The target was a DUF6275 family protein from Lactobacillus crispatus: MKNNEEAPMTDSLFIRIAKGKIADYLLEVGLNADLSKSELMAKIQMTWYSYIARNYKAMFCIHDFKGKDEAKLSNCYFEVTYITKDDEFVADEYLQFVPTTVKEV

The starting antibody Fv, with heavy (H:) and light (L:) chains each numbered sequentially, was: VH: EVKLVESGEGLVKPGGSLKLSCAASGFTFKSALMSWVRQTPEKRLDWVAYINNRGNSIYYADTVKGRFTISRDNARNTLYLQMSSLKSEDTAMYYCTRKDPFSDKDGRDVWGTGTTVTVSS VL: DIVMTQSQKFMSTSVGDRVSVTCKASQNIKDRVAWYQQKSGQSPKVVIYSASSRASGVPDRFTGSGSGTDFTLTISNVQSEDLAEYFCHQYYSNQRTFGGGTKLEIK

All structures and binding effects described here were computed, not measured.

When H:L33F and H:R108H were introduced into the starting design, predicted binding was greatly weakened. H:L33 had rested against target Y25, E28 and V29 (target residues carry no prefix), and H:R108 had formed a salt bridge with D24. The variant could not be placed reliably on the target. Phenylalanine may have crowded the leucine's site, and the shorter, mostly neutral histidine was a poor substitute for arginine, but neither edit was tested alone.

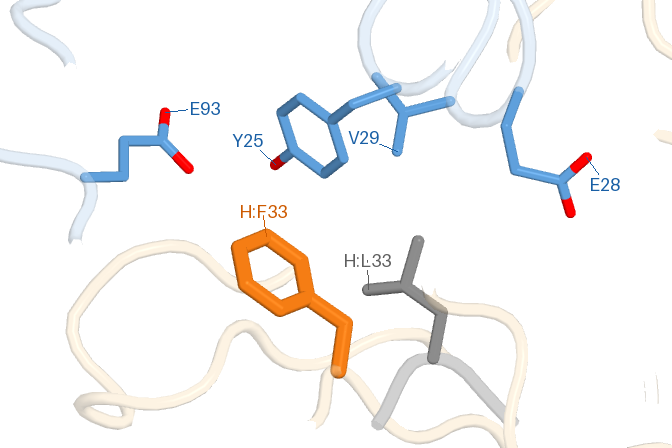
H:L33F near target Y25, E28, V29 and E93, with the old side chain gray, the new one orange and target residues blue. Throughout, dashed lines are the polar contacts of just the one model drawn; the text follows the consensus of the predictions, so the two can differ.

For H:R54L with H:D104N, the computed call was better. Position H:54 gave up a salt bridge and a backbone hydrogen bond with E93 for nonpolar contact with L95. Position H:104 traded its salt bridge with K21 for hydrogen bonds to K21 and the D87 backbone. Nearby, H:S103 gained a hydrogen bond to E88, and H:F102 took over from H:P101 in bonding to K21 through its backbone. A neutral amide plausibly suited the acidic D87 and E88 better than aspartate, although the two edits' contributions could not be separated. This variant became the incumbent.

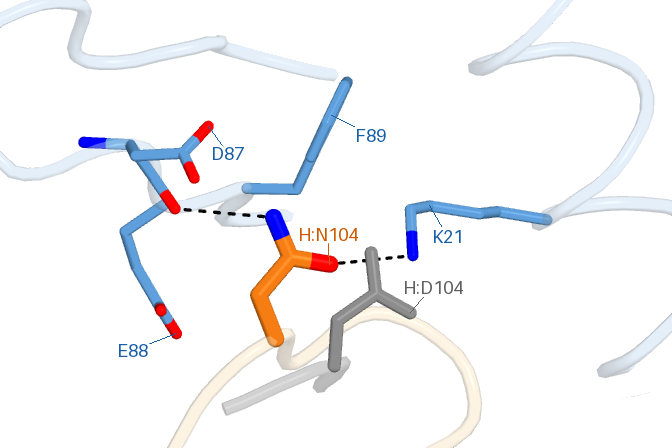
H:D104N with target K21, D87, E88 and F89.

The pair H:S103D and L:Y49F was predicted to be strongly unfavorable. Serine had hydrogen-bonded to E88, whereas aspartate found no lasting partner, probably because the two carboxylates repelled each other. Framework position L:49 only grazed D24 with either ring. The variant also lost the L:R96 salt bridge with E28 and the contacts of H:F102 with F78 and, through its backbone, K21.

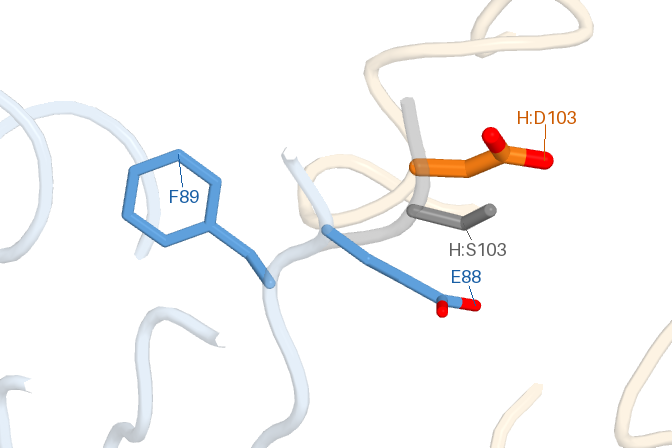
H:S103D with target E88 and F89.

The binder with H:L54F and L:Y91L was a weaker predicted hit than the incumbent. The new phenylalanine lay against charged E93, a less natural partner than the L95 that leucine had touched. At L:91, light contact with L27 and E28 became closer contact with E28 alone. H:F102 again lost F78, so subtle shifts across the interface may also have contributed.

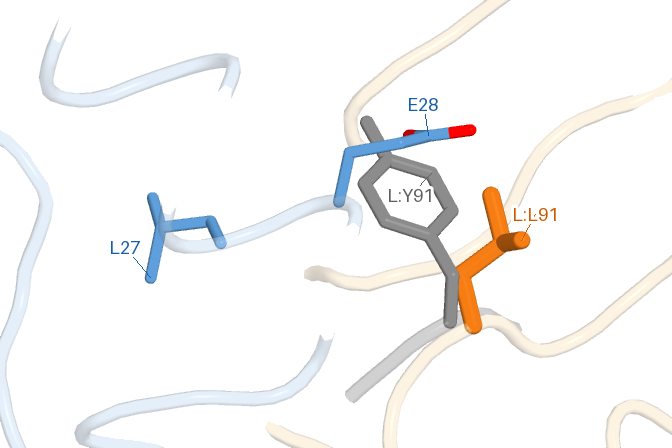
L:Y91L with target L27 and E28.

The computed outcome for L:K30D, relative to the incumbent, was a large loss. The lysine had only brushed D34 and S36, yet its replacement left no dependable model of the complex. The likely cause was a negative charge placed beside D34: even a marginal contact can be sensitive to charge reversal.

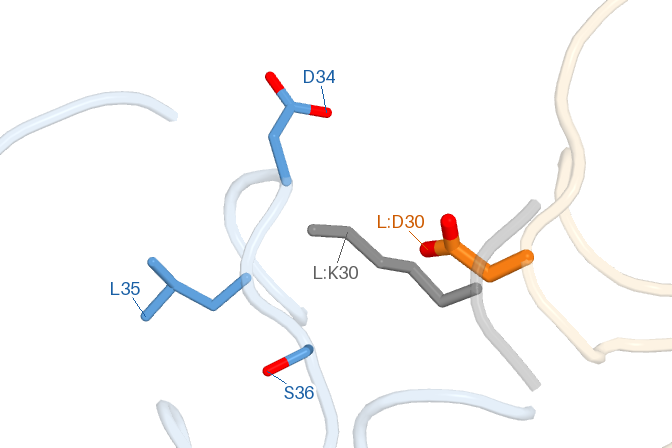
L:K30D with target D34, L35 and S36.

With H:S103A and L:R32M in place, the modelled binder fell far short of the incumbent, and its position on the target was uncertain. Alanine lacked the hydroxyl that had bonded to E88. Methionine could in principle preserve the arginine's contact with L27, but not its hydrogen bonds to the backbone of A33 and L35. Either loss might have been responsible.

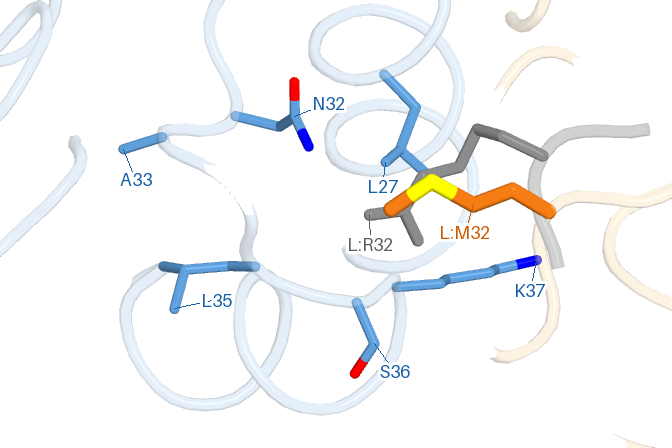
L:R32M with target L27, N32, A33, L35, S36 and K37.

Introducing H:N104E and L:R32L weakened predicted binding. Glutamate formed a salt bridge with K21 and touched F89, but the hydrogen bond to the D87 backbone disappeared, as did that from H:S103 to E88. Leucine retained L27 while forfeiting the bonds to A33 and L35. The new salt bridge evidently did not compensate for the combined losses.

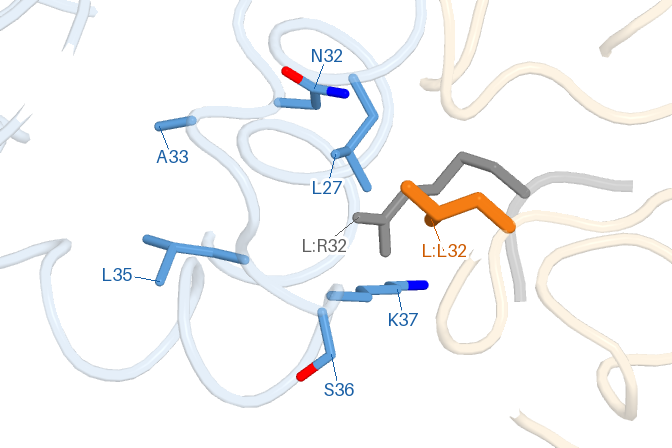
L:R32L with target L27, N32, A33, L35, S36 and K37.

For H:N52F, the prediction came out better. Asparagine had made no persistent contact, while phenylalanine reached V29 and F97. The ring presumably buried a nonpolar patch, and it did so without sacrificing an existing interaction. This single edit was carried forward into the new incumbent.

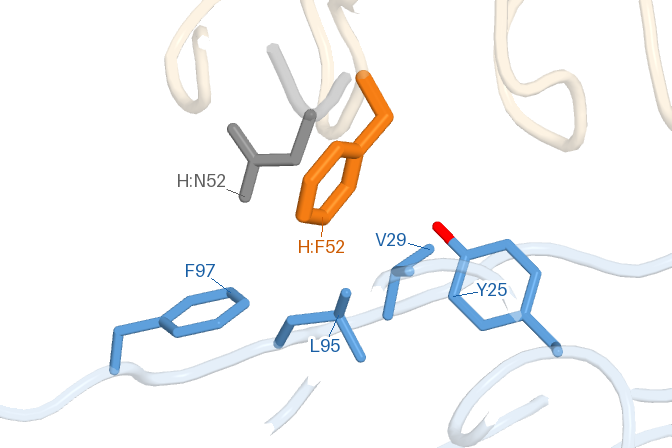
H:N52F with target Y25, V29, L95 and F97.

Together, L:K30R and L:N94R had essentially no predicted effect. Arginine at L:30 kept the positive charge and the contact with D34, adding a hydrogen bond to that residue's backbone. At L:94, a glancing contact with N32 gave way to equally faint ones with V29, G30, L31 and D69. H:N53 gained contact with E93, but H:F52 lost F97. Gains and losses may have cancelled, and the incumbent was retained.

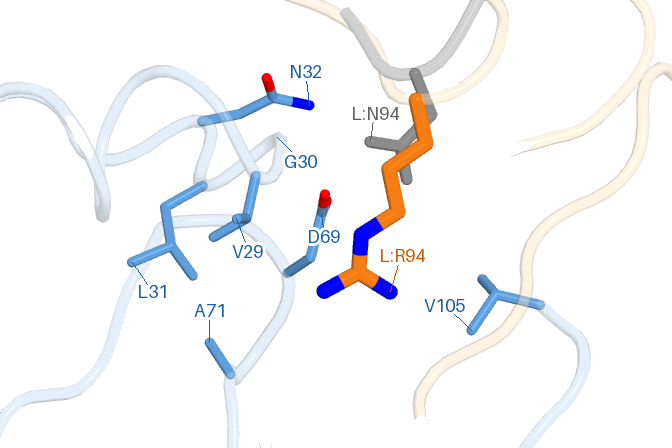
L:N94R with target V29, G30, L31, N32, D69, A71 and V105.

The binder carrying H:A32F and L:N94R was predicted to be a far weaker hit. No trustworthy binding arrangement emerged. H:A32 had had no stable target contact, and L:N94 had merely skimmed N32. Because L:N94R had been tolerated in the preceding variant, suspicion fell on the phenylalanine.

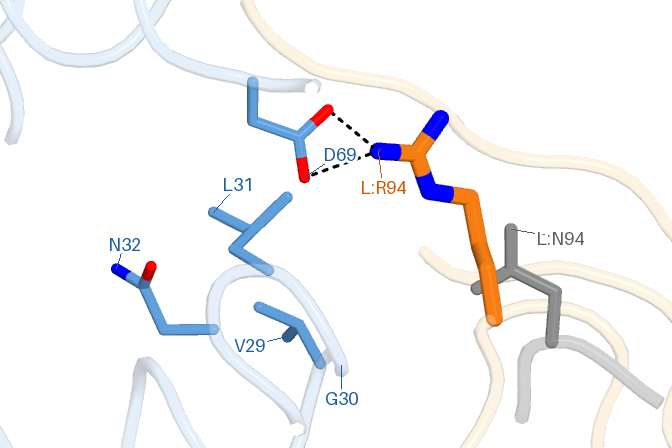
L:N94R with target V29, G30, L31, N32 and D69.

The predicted outcome for H:S31F with H:P101V was a large loss against the incumbent. Serine had lain at the fringe of A91 and E93, and its bulky replacement met the acidic D92. Valine kept the proline's contacts with D24 and Y25 and added a backbone hydrogen bond to K21. However, H:F52 lost F97 and L:Y92 lost its hydrogen bond to D34, suggesting a disturbance well beyond the edited sites.

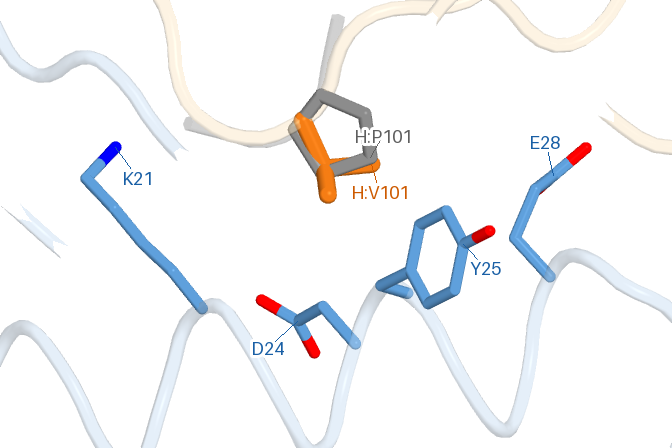
H:P101V with target K21, D24, Y25 and E28.

With H:P101V and H:G107R in place, the binder appeared in the calculations to underperform the incumbent. Valine again touched D24 and Y25. Glycine had made no steady contact, and arginine brought a positive charge close to that of K21. H:S31 and H:N53 gained hydrogen bonds to the A91 backbone, but H:F52 moved from V29 and F97 to E93, and H:F102 lost F78. Charge repulsion and poorer aromatic packing were both plausible causes.

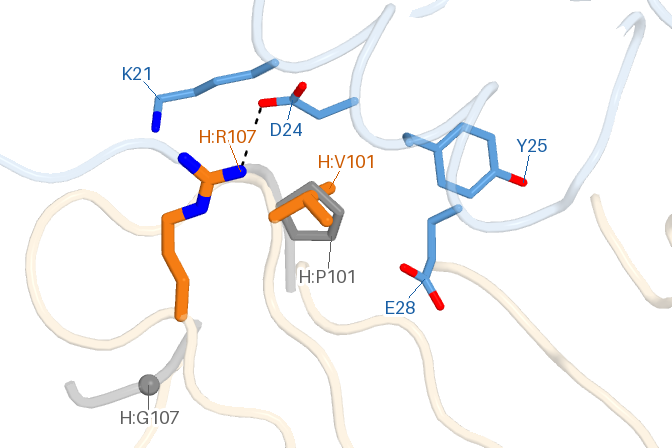
H:P101V and H:G107R with target K21, D24, Y25 and E28.

When H:A32F alone was introduced, predicted binding was greatly weakened. The complex again could not be modelled with confidence, showing that this edit sufficed without L:N94R. Since the alanine had no steady target contact, lost contacts did not explain the result. The large ring may have distorted the antibody's own loop packing.

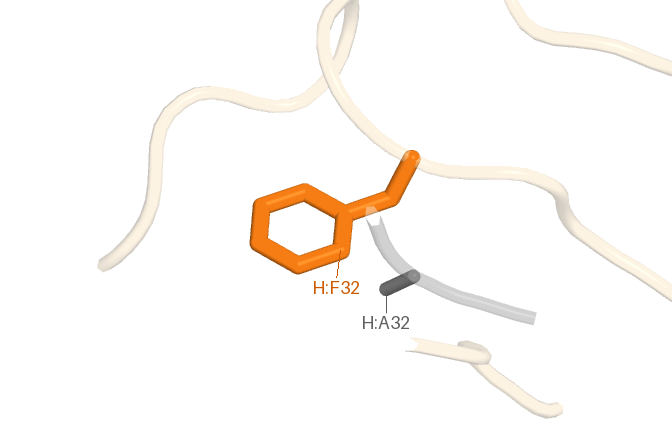
H:A32F, with no target residue close enough to be drawn.

For H:A32F combined with H:P101V, the computed call was far worse. As in every variant containing H:F32, the binding geometry was unresolved. Valine therefore offered no rescue, and the fate of the proline's contacts with D24 and Y25 could not be judged.

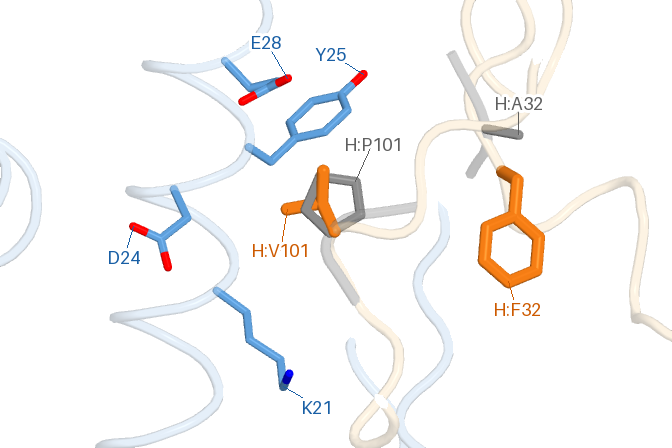
H:P101V and H:A32F with target K21, D24, Y25 and E28.

On its own, H:P101V was predicted to be unfavorable. Valine preserved contact with D24 and Y25 and gained a backbone hydrogen bond to K21, yet three contacts elsewhere disappeared: H:L33 with E28, H:F52 with F97 and H:F102 with F78. Proline restricts backbone motion, so it probably held the third heavy-chain loop in a shape that let the surrounding residues fit.

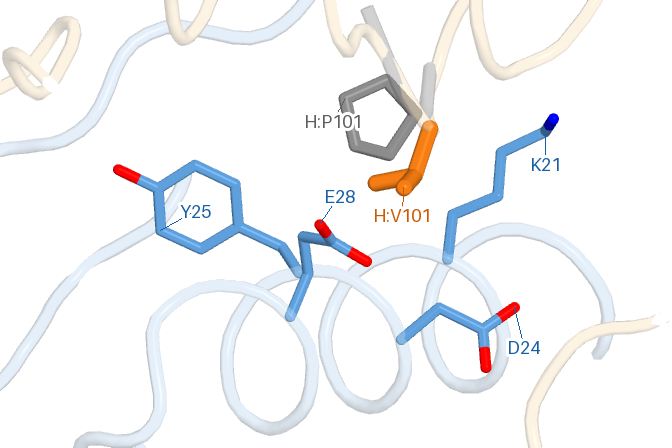
H:P101V with target K21, D24, Y25 and E28.

The best design overall thus carried H:N52F, H:R54L and H:D104N. It was predicted to bind far better than the start, with moderate confidence in the modelled interface. Its sequence was: VH: EVKLVESGEGLVKPGGSLKLSCAASGFTFKSALMSWVRQTPEKRLDWVAYIFNLGNSIYYADTVKGRFTISRDNARNTLYLQMSSLKSEDTAMYYCTRKDPFSNKDGRDVWGTGTTVTVSS VL: DIVMTQSQKFMSTSVGDRVSVTCKASQNIKDRVAWYQQKSGQSPKVVIYSASSRASGVPDRFTGSGSGTDFTLTISNVQSEDLAEYFCHQYYSNQRTFGGGTKLEIK

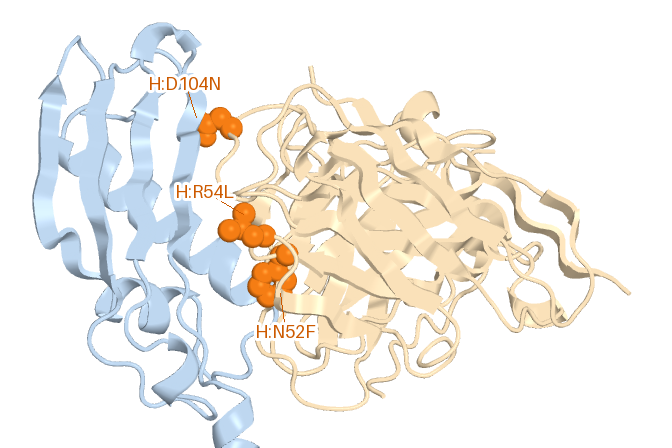
The whole final complex, with the target pale blue, the binder pale orange and side chains that differ from the start as orange spheres.

For this target, the predictions favored aromatic packing surrounded by well-matched polar groups. H:F102 lay against K21, I22, Y25, F78 and A91, with a rigid proline at H:101 beside it, and a second phenylalanine at H:52 covered V29 and F97. The acidic D87 and E88 were best met by neutral hydrogen-bonding side chains, serine at H:103 and asparagine at H:104. Leucine was favored at H:54, though only as part of a paired edit.

Elsewhere, the best model set positive charges against target acids: H:R108 at D24, H:K99 and L:R96 at E28, and a basic residue at L:30 near D34. Arginine at L:32 supplied hydrogen bonds to the A33 and L35 backbone that nonpolar replacements could not.

The clearest things to avoid, each isolated by a single edit, were aspartate at L:30, phenylalanine at H:32 and valine in place of H:P101. Paired edits also cautioned against acids at H:103 and H:104, a positive charge at H:107 near K21, and aromatic bulk at H:31, H:33 or H:54.